# A nanobody against ribosomal protein uL16

The starting design is a nanobody that sits with its CDR2 loop, its CDR3 loop and part of its framework against the target, large ribosomal subunit protein uL16 of Burkholderia mallei. Every structure and binding outcome here is a computed prediction, and none has been measured.

Target sequence: MLQPKRRKYRKEQKGRNTGIATRGNAVSFGEFGLKAVGRGRLTARQIEAARRAMTRHIKRGGRIWIRIFPDKPISQKPAEVRMGNGKGNPEYYVAEIQPGKMLYEMDGVSEELAREAFRLAAAKLPLKTTFIVRQLGA

Starting nanobody: QWQLVESGGGLVQAGGSLRLSCTASGFTYSIILYGWYRQTAGNEREWVAFIFDSGNTKYADSVKGRFTISRDNAKNTVYLQMNSLKPEDTAVYYCAAIPDDGSDRFHWGQGTPVTVSS

Predicted complex (target, then binder):
């Protein structure tokens, strides 16, 4: 029997990345979307790398919406992340992604161009994705 | 050696408005992403808004329609215009930035307190 500790009242539930996305799972802004099939965590660098890959490919031909953002804190960074003269360490944040989450949207380009742009974007991300076309009335 | 310095926090009545500013100084890299986060006593730091160098913005549901993030790259400054403030918006507001230096590190300001009284 583990020794009970009164100050460890009841640990708050740390969010598990489980379940299926129930919000942000449909194309809402553009004509095409890149939707998560897999589950994972995305850093701001990965989100931006994918955006840049798409922008580079479509140049000035369309618009891109970013549907994800790094709002989940990862509190326990290794000591080497604390380098520098600021003793308050940078917080490390990620986007937690559930299957079905819309990651990006695009319009103003052909479907063929959007598919290729999204393929290049997906190569920067550590999870499986699928291409979605906006449904009328959806 | 770069820093982020917030300003514009203070005490305001419910329904009022406040504009926060955050200036990045002492850096040689452009800023890919600015963000605003907030934290109340005893709680995790909460994301509020961010803006990419492309101008794309995102807002937390709790502030959508009331808060506006913008940036002035010539001044290396990000703003948070907060309208229709509620007591629930009371927090310390932190500026965050990711420079274009290849790292995933958020760089943080020291925070500026905002109190919304009823």
């Amino acid at each position: 029997m583990l020794q009970p500790k009164r100050r460890k009242y009841r640990k708050e539930q740390k969010g598990r990345n489980t379940g299926i996305a129930t919000r942000g799972n449909a194309v809402s802004f553009g004509e095409f979307g890149l939707k998560a099939v897999g589950r994972g965590r995305l850093t701001a660098r990965q989100i931006e790398a994918a955006r840049r890959a798409m922008t580079r490919h479509i140049k000035r031909g369309g618009r891109i919406w970013i549907r994800i953002f790094p709002d989940k804190p990862i509190s326990q960074k290794p000591a080497e992340v604390r380098m520098g003269n600021g003793k308050g360490n940078p917080e490390y944040y990620v986007a937690e992604i559930q299957p079905g989450k819309m990651l990006y949207e695009m319009d103003g380009v052909s479907e063929e161009l959007a598919r290729e742009a999204f393929r290049l974007a997906a190569a920067k991300l550590p999870l499986k994705t699928t291409f979605i076309v906006r449904q009328l009335g959806a | 050696q770069w820093q982020l310095v917030e300003s514009g926090g203070g005490l305001v009545q419910a329904g009022g408005s406040l504009r926060l500013s955050c200036t990045a100084s002492g850096f040689t890299y452009s800023i890919i992403l600015y963000g605003w986060y907030r934290q109340t006593a005893g709680n995790e730091r909460e994301w509020v808004a961010f803006i990419f160098d492309s101008g794309n913005t995102k807002y937390a549901d709790s502030v959508k329609g009331r808060f506006t993030i913008s940036r002035d790259n010539a001044k290396n400054t990000v703003y948070l215009q907060m309208n229709s403030l509620k007591p629930e918006d009371t927090a310390v507001y932190y500026c965050a930035a990711i420079p274009d230096d290849g790292s995933d590190r958020f760089h943080w300001g020291q925070g500026t307190p905002v109190t919304v009284s009823s």

Residues are numbered sequentially along each chain, not by an antibody scheme. In CDR2, the binder's Phe52 lies between helix residues Ile47 and Glu48 and strand residue Ile66 of the target. In CDR3, Asp100 and Asp104 form salt bridges with the target's Arg52 and Arg45. Aromatic framework residues of the binder cover the target's Phe69, Pro70 and Tyr93.

## The aromatic contacts of CDR2 and CDR3

What happens when the binder's glycine 55 changes to glutamate and phenylalanine 106 to tyrosine? Gly55 has no steady partner, while Phe106 rests on the target's Tyr93. Predicted binding is about the same, so the starting design remains the running best. The pose shifts, bringing Tyr106 against the target's Ala44, and Glu55 finds no lasting contact.

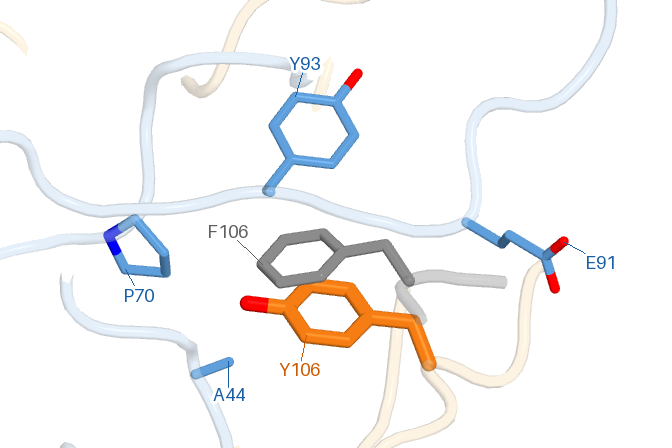
Phenylalanine 106 to tyrosine, with the old side chain gray, the new one orange, and the target's Ala44, Pro70, Glu91 and Tyr93 blue. The close-ups each come from a single predicted structure, whose polar contacts are dashed; a bond that most other predictions lack is treated as absent in the text.

How does the binder respond to swapping aspartate 53 to serine and phenylalanine 106 to aspartate? Asp53 pairs with the target's Arg51 and Arg52 but lies near the like-charged Glu48, and Phe106 meets the target's Tyr93. Predicted affinity decreases, and the nanobody cannot be placed reliably. Trading a ring for a charge may be the cost, though this trial does not separate the swaps.

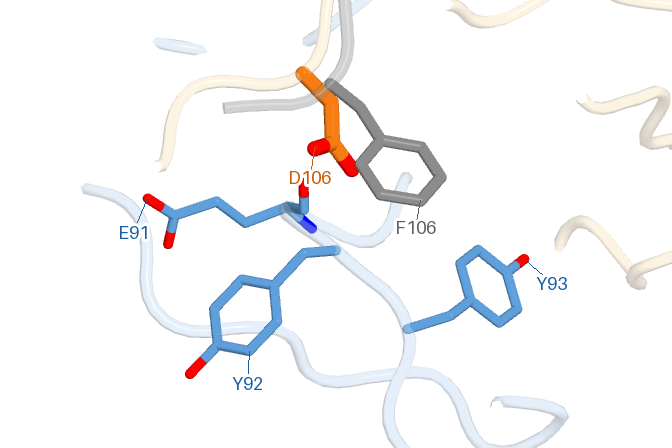
Phenylalanine 106 to aspartate near the target's Glu91, Tyr92 and Tyr93, with the old binder laid onto the new pose.

What about changing the binder's phenylalanine 52 to tryptophan and phenylalanine 106 to tyrosine? The first ring touches the target's Ile47, Glu48 and Ile66, and the second its Tyr93. The modelled interaction gets stronger, and both swaps enter the running best. Trp52 spans the target's Ala44, Ile47, Ile66, Phe69 and Pro70, suggesting that the larger indole fills this hydrophobic patch more completely. Tyr106 stays against the target's Tyr93 and hydrogen-bonds to the backbone of Pro70 and Glu91.

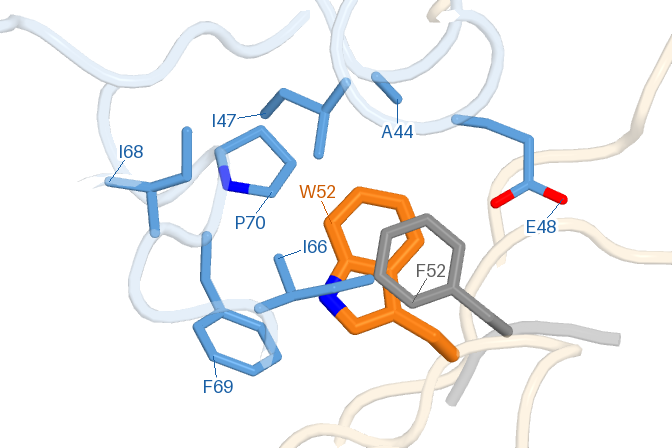
Phenylalanine 52 to tryptophan among the target's Ala44, Ile47, Ile66, Phe69 and Pro70.

What follows from swapping tryptophan 52 to tyrosine and asparagine 56 to glutamine? The binder's Trp52 covers the hydrophobic patch, and its Asn56 touches the target's Trp65 and Ile66, bonding to the latter's backbone. Predicted binding is probably weaker, and neither swap is kept. Gln56 preserves the asparagine's contacts, but in a shifted pose Tyr52 reaches only the target's Glu48 and Ile66, so thinner coverage is a plausible cause.

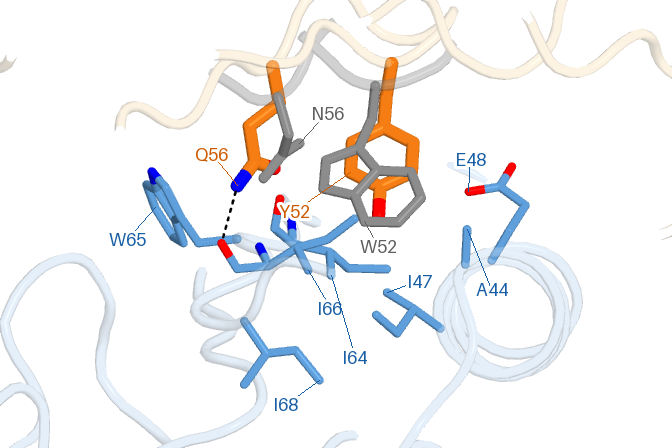
Tryptophan 52 to tyrosine and asparagine 56 to glutamine, beside the target's Glu48, Trp65 and Ile66.

## The edges of the interface

What does changing the binder's glycine 102 to tryptophan do? The glycine's backbone hydrogen-bonds to the target's Arg45. This swap is predicted to impair binding, and no dependable pose emerges. There may be too little room for the ring, or CDR3 may need glycine's flexibility.

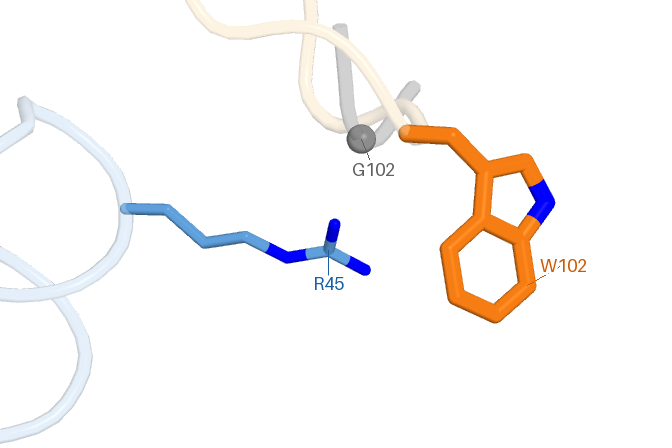
Glycine 102 to tryptophan beside the target's Arg45.

How do threonine 57 to tyrosine and arginine 105 to threonine fare together? The binder's Thr57 grazes the target's Phe69, and its Arg105 lies against the target's Pro90 and Glu91. Predicted affinity is lower. Thr105 keeps those neighbours, while Tyr57 has no steady partner. The pose moves and Trp52 loses the target's Phe69 and Pro70, which may account for the decline.

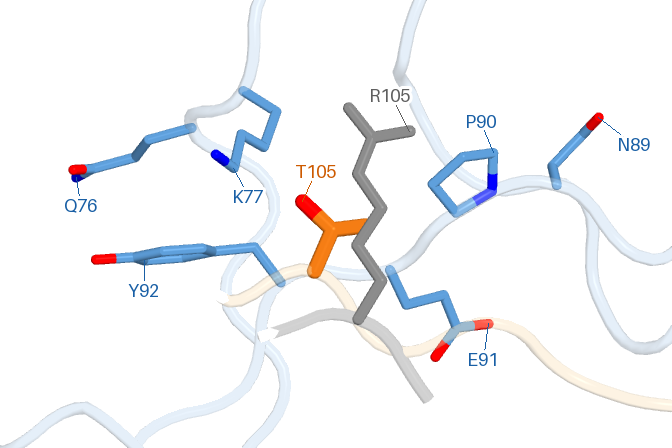
Arginine 105 to threonine near the target's Pro90 and Glu91.

## The hydrophobic patch and the backbone around it

What if the binder's tryptophan 52 returns to phenylalanine, with nothing else changed? The indole reaches from the target's Ala44 and Ile47 across to Ile66, Phe69 and Pro70. Predicted binding is weaker, and the nanobody's position becomes uncertain. Since Tyr106 is still present, this trial indicates that tryptophan contributes to the earlier gain, probably through its broader surface.

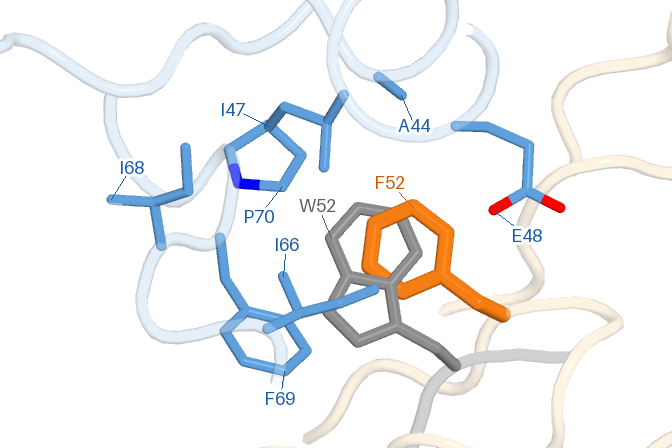
Tryptophan 52 to phenylalanine among the target's Ala44, Ile47, Ile66, Phe69 and Pro70.

What comes of swapping both aspartate 104 and tyrosine 106 to tryptophan in CDR3? Asp104 touches the target's Thr43 and Tyr92 and bonds to the Arg45 backbone, while Tyr106 engages the target's Pro70, Glu91 and Tyr93. Predicted affinity decreases sharply. There is no trustworthy pose to inspect, but the bulky rings may crowd a region organized by hydrogen bonds.

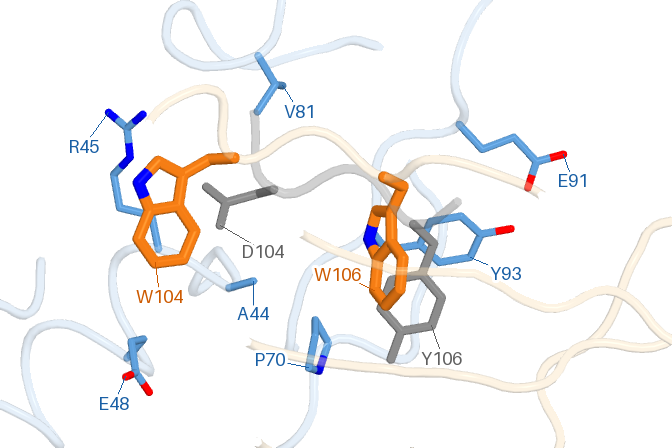
Aspartate 104 and tyrosine 106, each to tryptophan, near the target's Arg45, Pro70, Glu91 and Tyr93.

What is the effect of changing the binder's asparagine 56 to serine? Asn56 leans on the target's Trp65 and Ile66 and bonds to the Ile66 backbone. Predicted binding is much stronger, and Ser56 joins the running best. It keeps both the bond and the packing with Ile66 while giving up Trp65. The contacts alone do not explain so large a gain, though a shorter side chain may fit more easily against the strand.

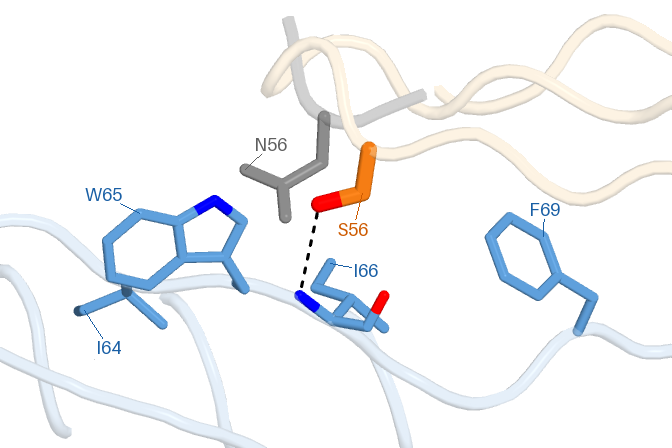
Asparagine 56 to serine beside the target's Trp65 and Ile66.

And if the binder's aspartate 104 goes to serine and tyrosine 106 to tryptophan? Asp104 sits against the target's Thr43, Arg45 and Tyr92, and Tyr106 bonds to the target backbone at Pro70 and Glu91. The modelled interaction gets far weaker. Ser104 hydrogen-bonds to the target's Thr43, Ala44 and Arg45, and Trp106 retains the Pro70 bond but loses the one to Glu91. Removing a negative charge near Arg45 or enlarging the ring could be responsible.

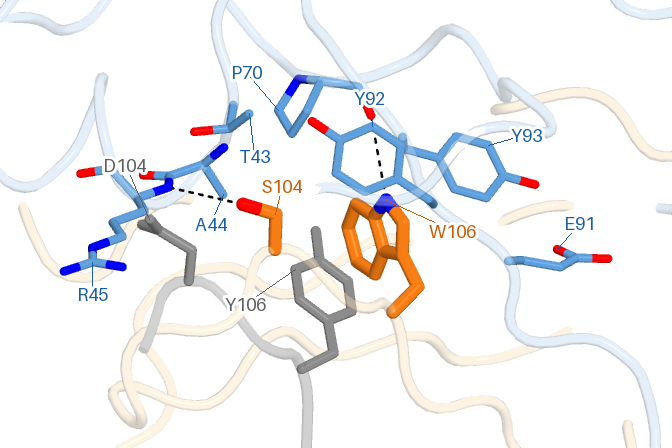
Aspartate 104 to serine and tyrosine 106 to tryptophan, with the target's Thr43, Arg45, Pro70 and Tyr93.

How does CDR2 take tryptophan 52 to tyrosine together with serine 56 to asparagine? Trp52 covers the patch and now also bonds to the backbone of the target's Ile68, while Ser56 holds the target's Ile66. Predicted affinity is much lower. Both backbone bonds survive in a shifted pose, but Tyr52 misses the target's Ala44 and Pro70. The smaller ring and the undoing of the serine swap probably both contribute.

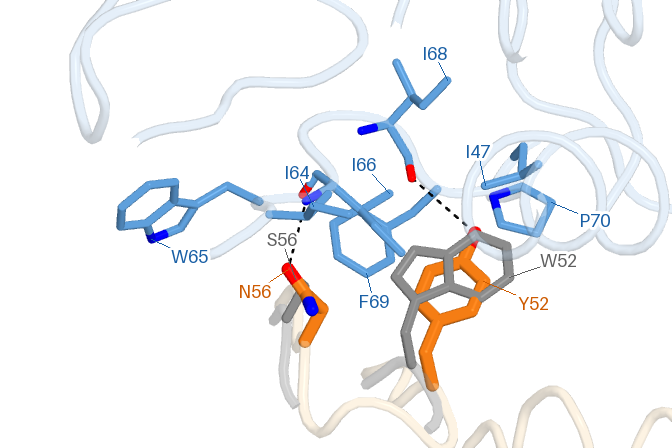
Tryptophan 52 to tyrosine and serine 56 to asparagine, near the target's Ile47, Ile66, Ile68 and Phe69.

## CDR1 and CDR2

What happens on swapping the binder's serine 30 to proline and aspartate 53 to serine? Neither has a steady target contact in the running best. The pair is predicted to improve binding greatly, and both are carried forward. Pro30 has no regular partner, Ser53 just brushes the target's Glu48, and the binder's Asp104 gains a bond to the target backbone at Ala44. Direct contacts explain little here. Proline may stiffen CDR1, or serine may ease repulsion from Glu48.

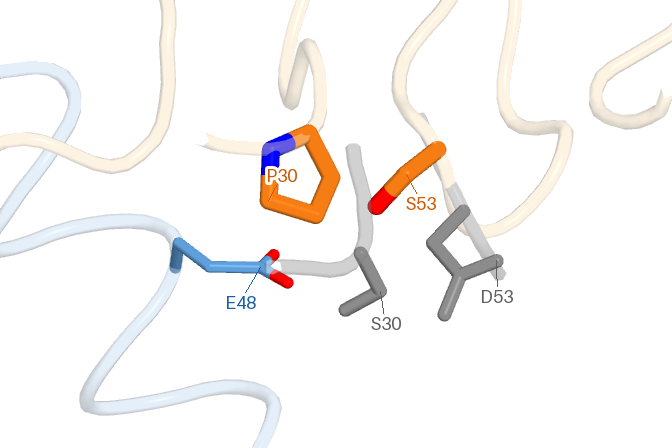
Aspartate 53 to serine and serine 30 to proline, with the target's Glu48.

What does the binder's phenylalanine 50 to leucine bring? The ring lies against the target's Phe69 and Asp71. Predicted affinity is essentially unchanged, and the running best keeps Phe50. Leu50 still touches Phe69, while the binder's Lys58 forms a salt bridge with Asp71, so an aromatic ring seems optional here.

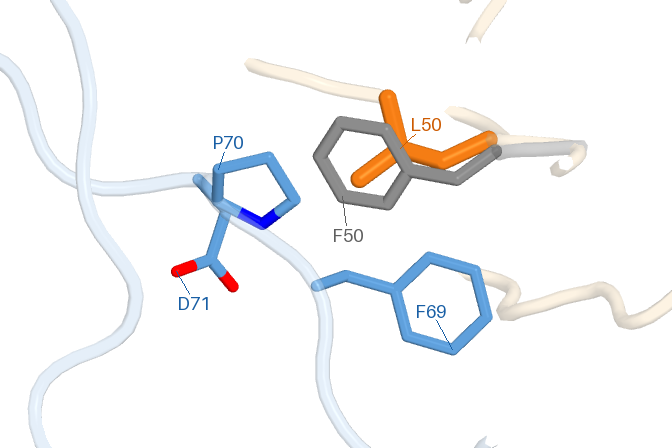
Phenylalanine 50 to leucine beside the target's Phe69, Pro70 and Asp71.

How does tryptophan 52 to phenylalanine play out in a binder carrying Pro30, Ser53 and Ser56? Trp52 fills the patch and bonds to the target backbone at Ile68. Predicted binding is far weaker, with no reliable placement. Phenylalanine offers less surface and has no side-chain hydrogen-bond donor, and the other swaps apparently cannot compensate.

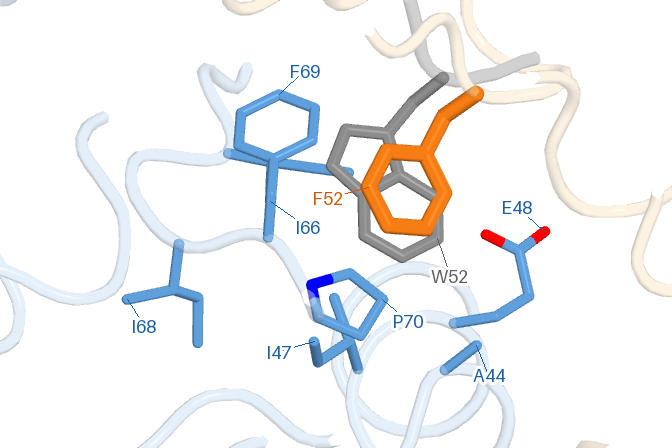
Tryptophan 52 to phenylalanine, with the target's Ile47, Ile66, Ile68 and Pro70.

## CDR3 and its hydrogen bonds

What if the binder's tyrosine 106 goes back to phenylalanine? The tyrosine rests on the target's Tyr93 and bonds to its backbone at Pro70 and Glu91. Predicted affinity decreases. Phe106 keeps the Tyr93 contact but makes neither bond. The hydroxyl probably anchors the ring at Pro70, which may in turn help align the binder's backbone with Glu91.

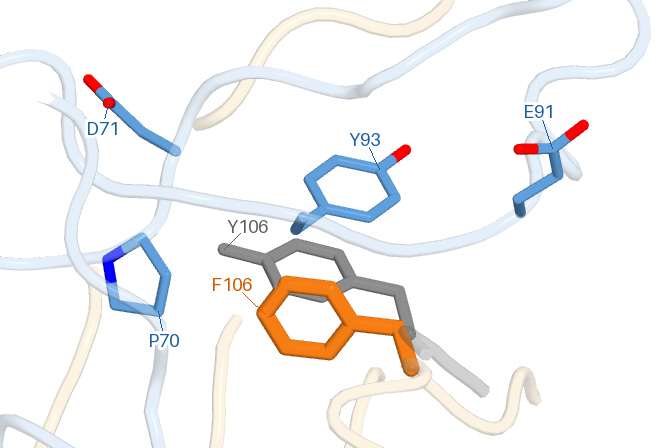
Tyrosine 106 to phenylalanine near the target's Pro70, Glu91 and Tyr93.

Where does swapping the binder's glycine 102 to glutamine lead? The glycine now only skims the target's Arg45. The modelled interaction gets weaker. The backbone of Gln102 bonds to Arg45, but the binder's Asp104 loses its bond to the target's Ala44. Together with the tryptophan trial at this position, this suggests that a side chain disturbs the loop's shape.

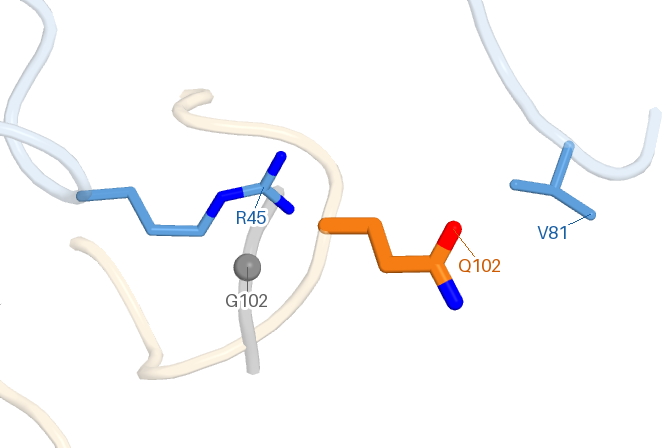
Glycine 102 to glutamine near the target's Arg45 and Val81.

## The target's strand and helix

What results from changing the binder's serine 56 to phenylalanine and aspartate 100 to glutamine? Ser56 bonds to the target backbone at Ile66, and Asp100 forms a salt bridge with the target's Arg52. Predicted affinity is far lower. Phe56 touches the target's Arg51, Ile64 and Ile66 without the hydrogen bond, and Gln100 hardly reaches Arg52. The added packing seems a poor exchange for the polar contacts, though either swap could dominate.

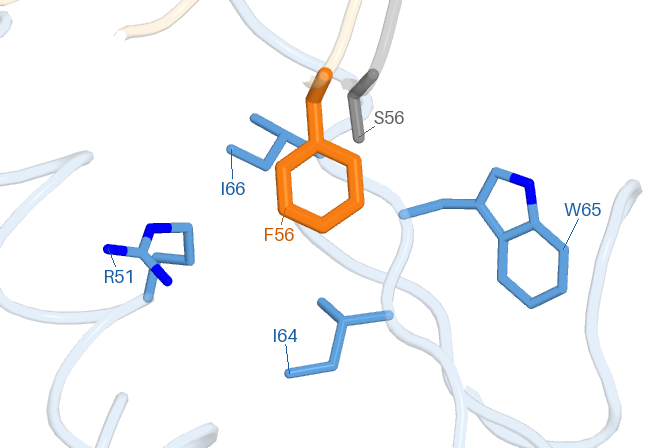
Serine 56 to phenylalanine among the target's Arg51, Ile64, Trp65 and Ile66.

What about pairing tryptophan 52 to phenylalanine with serine 56 to asparagine? These binder residues both touch the target's Ile66, and they bond to its backbone at Ile68 and Ile66 respectively. The swaps are predicted to impair binding severely, and the pose is left in doubt. This agrees with the single swaps, which favor tryptophan and serine at these positions.

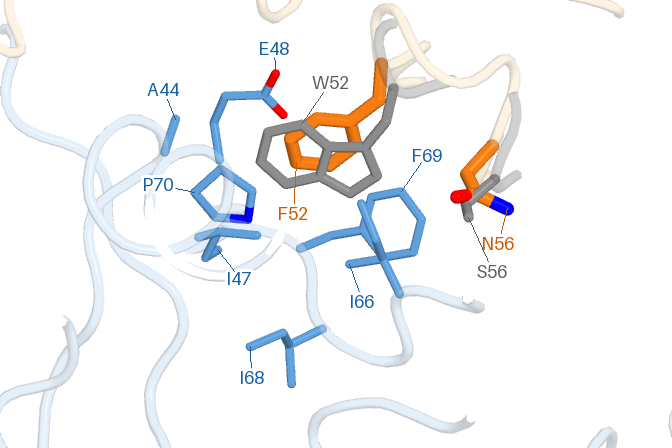
Tryptophan 52 to phenylalanine and serine 56 to asparagine, near the target's Ile47, Ile66, Ile68 and Phe69.

## The whole interface

The best design overall: QWQLVESGGGLVQAGGSLRLSCTASGFTYPIILYGWYRQTAGNEREWVAFIWSSGSTKYADSVKGRFTISRDNAKNTVYLQMNSLKPEDTAVYYCAAIPDDGSDRYHWGQGTPVTVSS

It carries serine 30 to proline, phenylalanine 52 to tryptophan, aspartate 53 to serine, asparagine 56 to serine and phenylalanine 106 to tyrosine. Its predicted binding is far stronger than that of the starting design, and its interface is modelled with confidence.

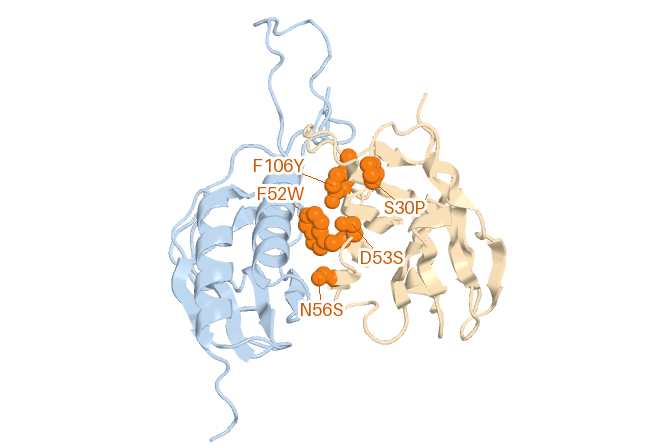
The final complex, with the target pale blue, the binder pale orange, and side chains that differ from the start as orange spheres.

The predictions favor a binder that fills the target's hydrophobic patch at Ala44, Ile47, Ile66, Phe69 and Pro70 and hydrogen-bonds to the surrounding backbone. On the binder, that means tryptophan at 52 for its broad ring and hydrogen-bond donor, a small polar serine at 56 against the strand, and tyrosine at 106 for both ring and hydroxyl. Position 50 accepts either phenylalanine or leucine.

They also favor the binder's Pro30 and Ser53 as a pair, and keeping Asp100 and Asp104 near the target's Arg52 and Arg45, although none of these positions is changed on its own. The binder swaps to avoid are smaller rings at 52, larger side chains at 56, and replacements for Gly102. Tryptophan or aspartate at 106 also looks unfavorable, on the evidence of paired swaps.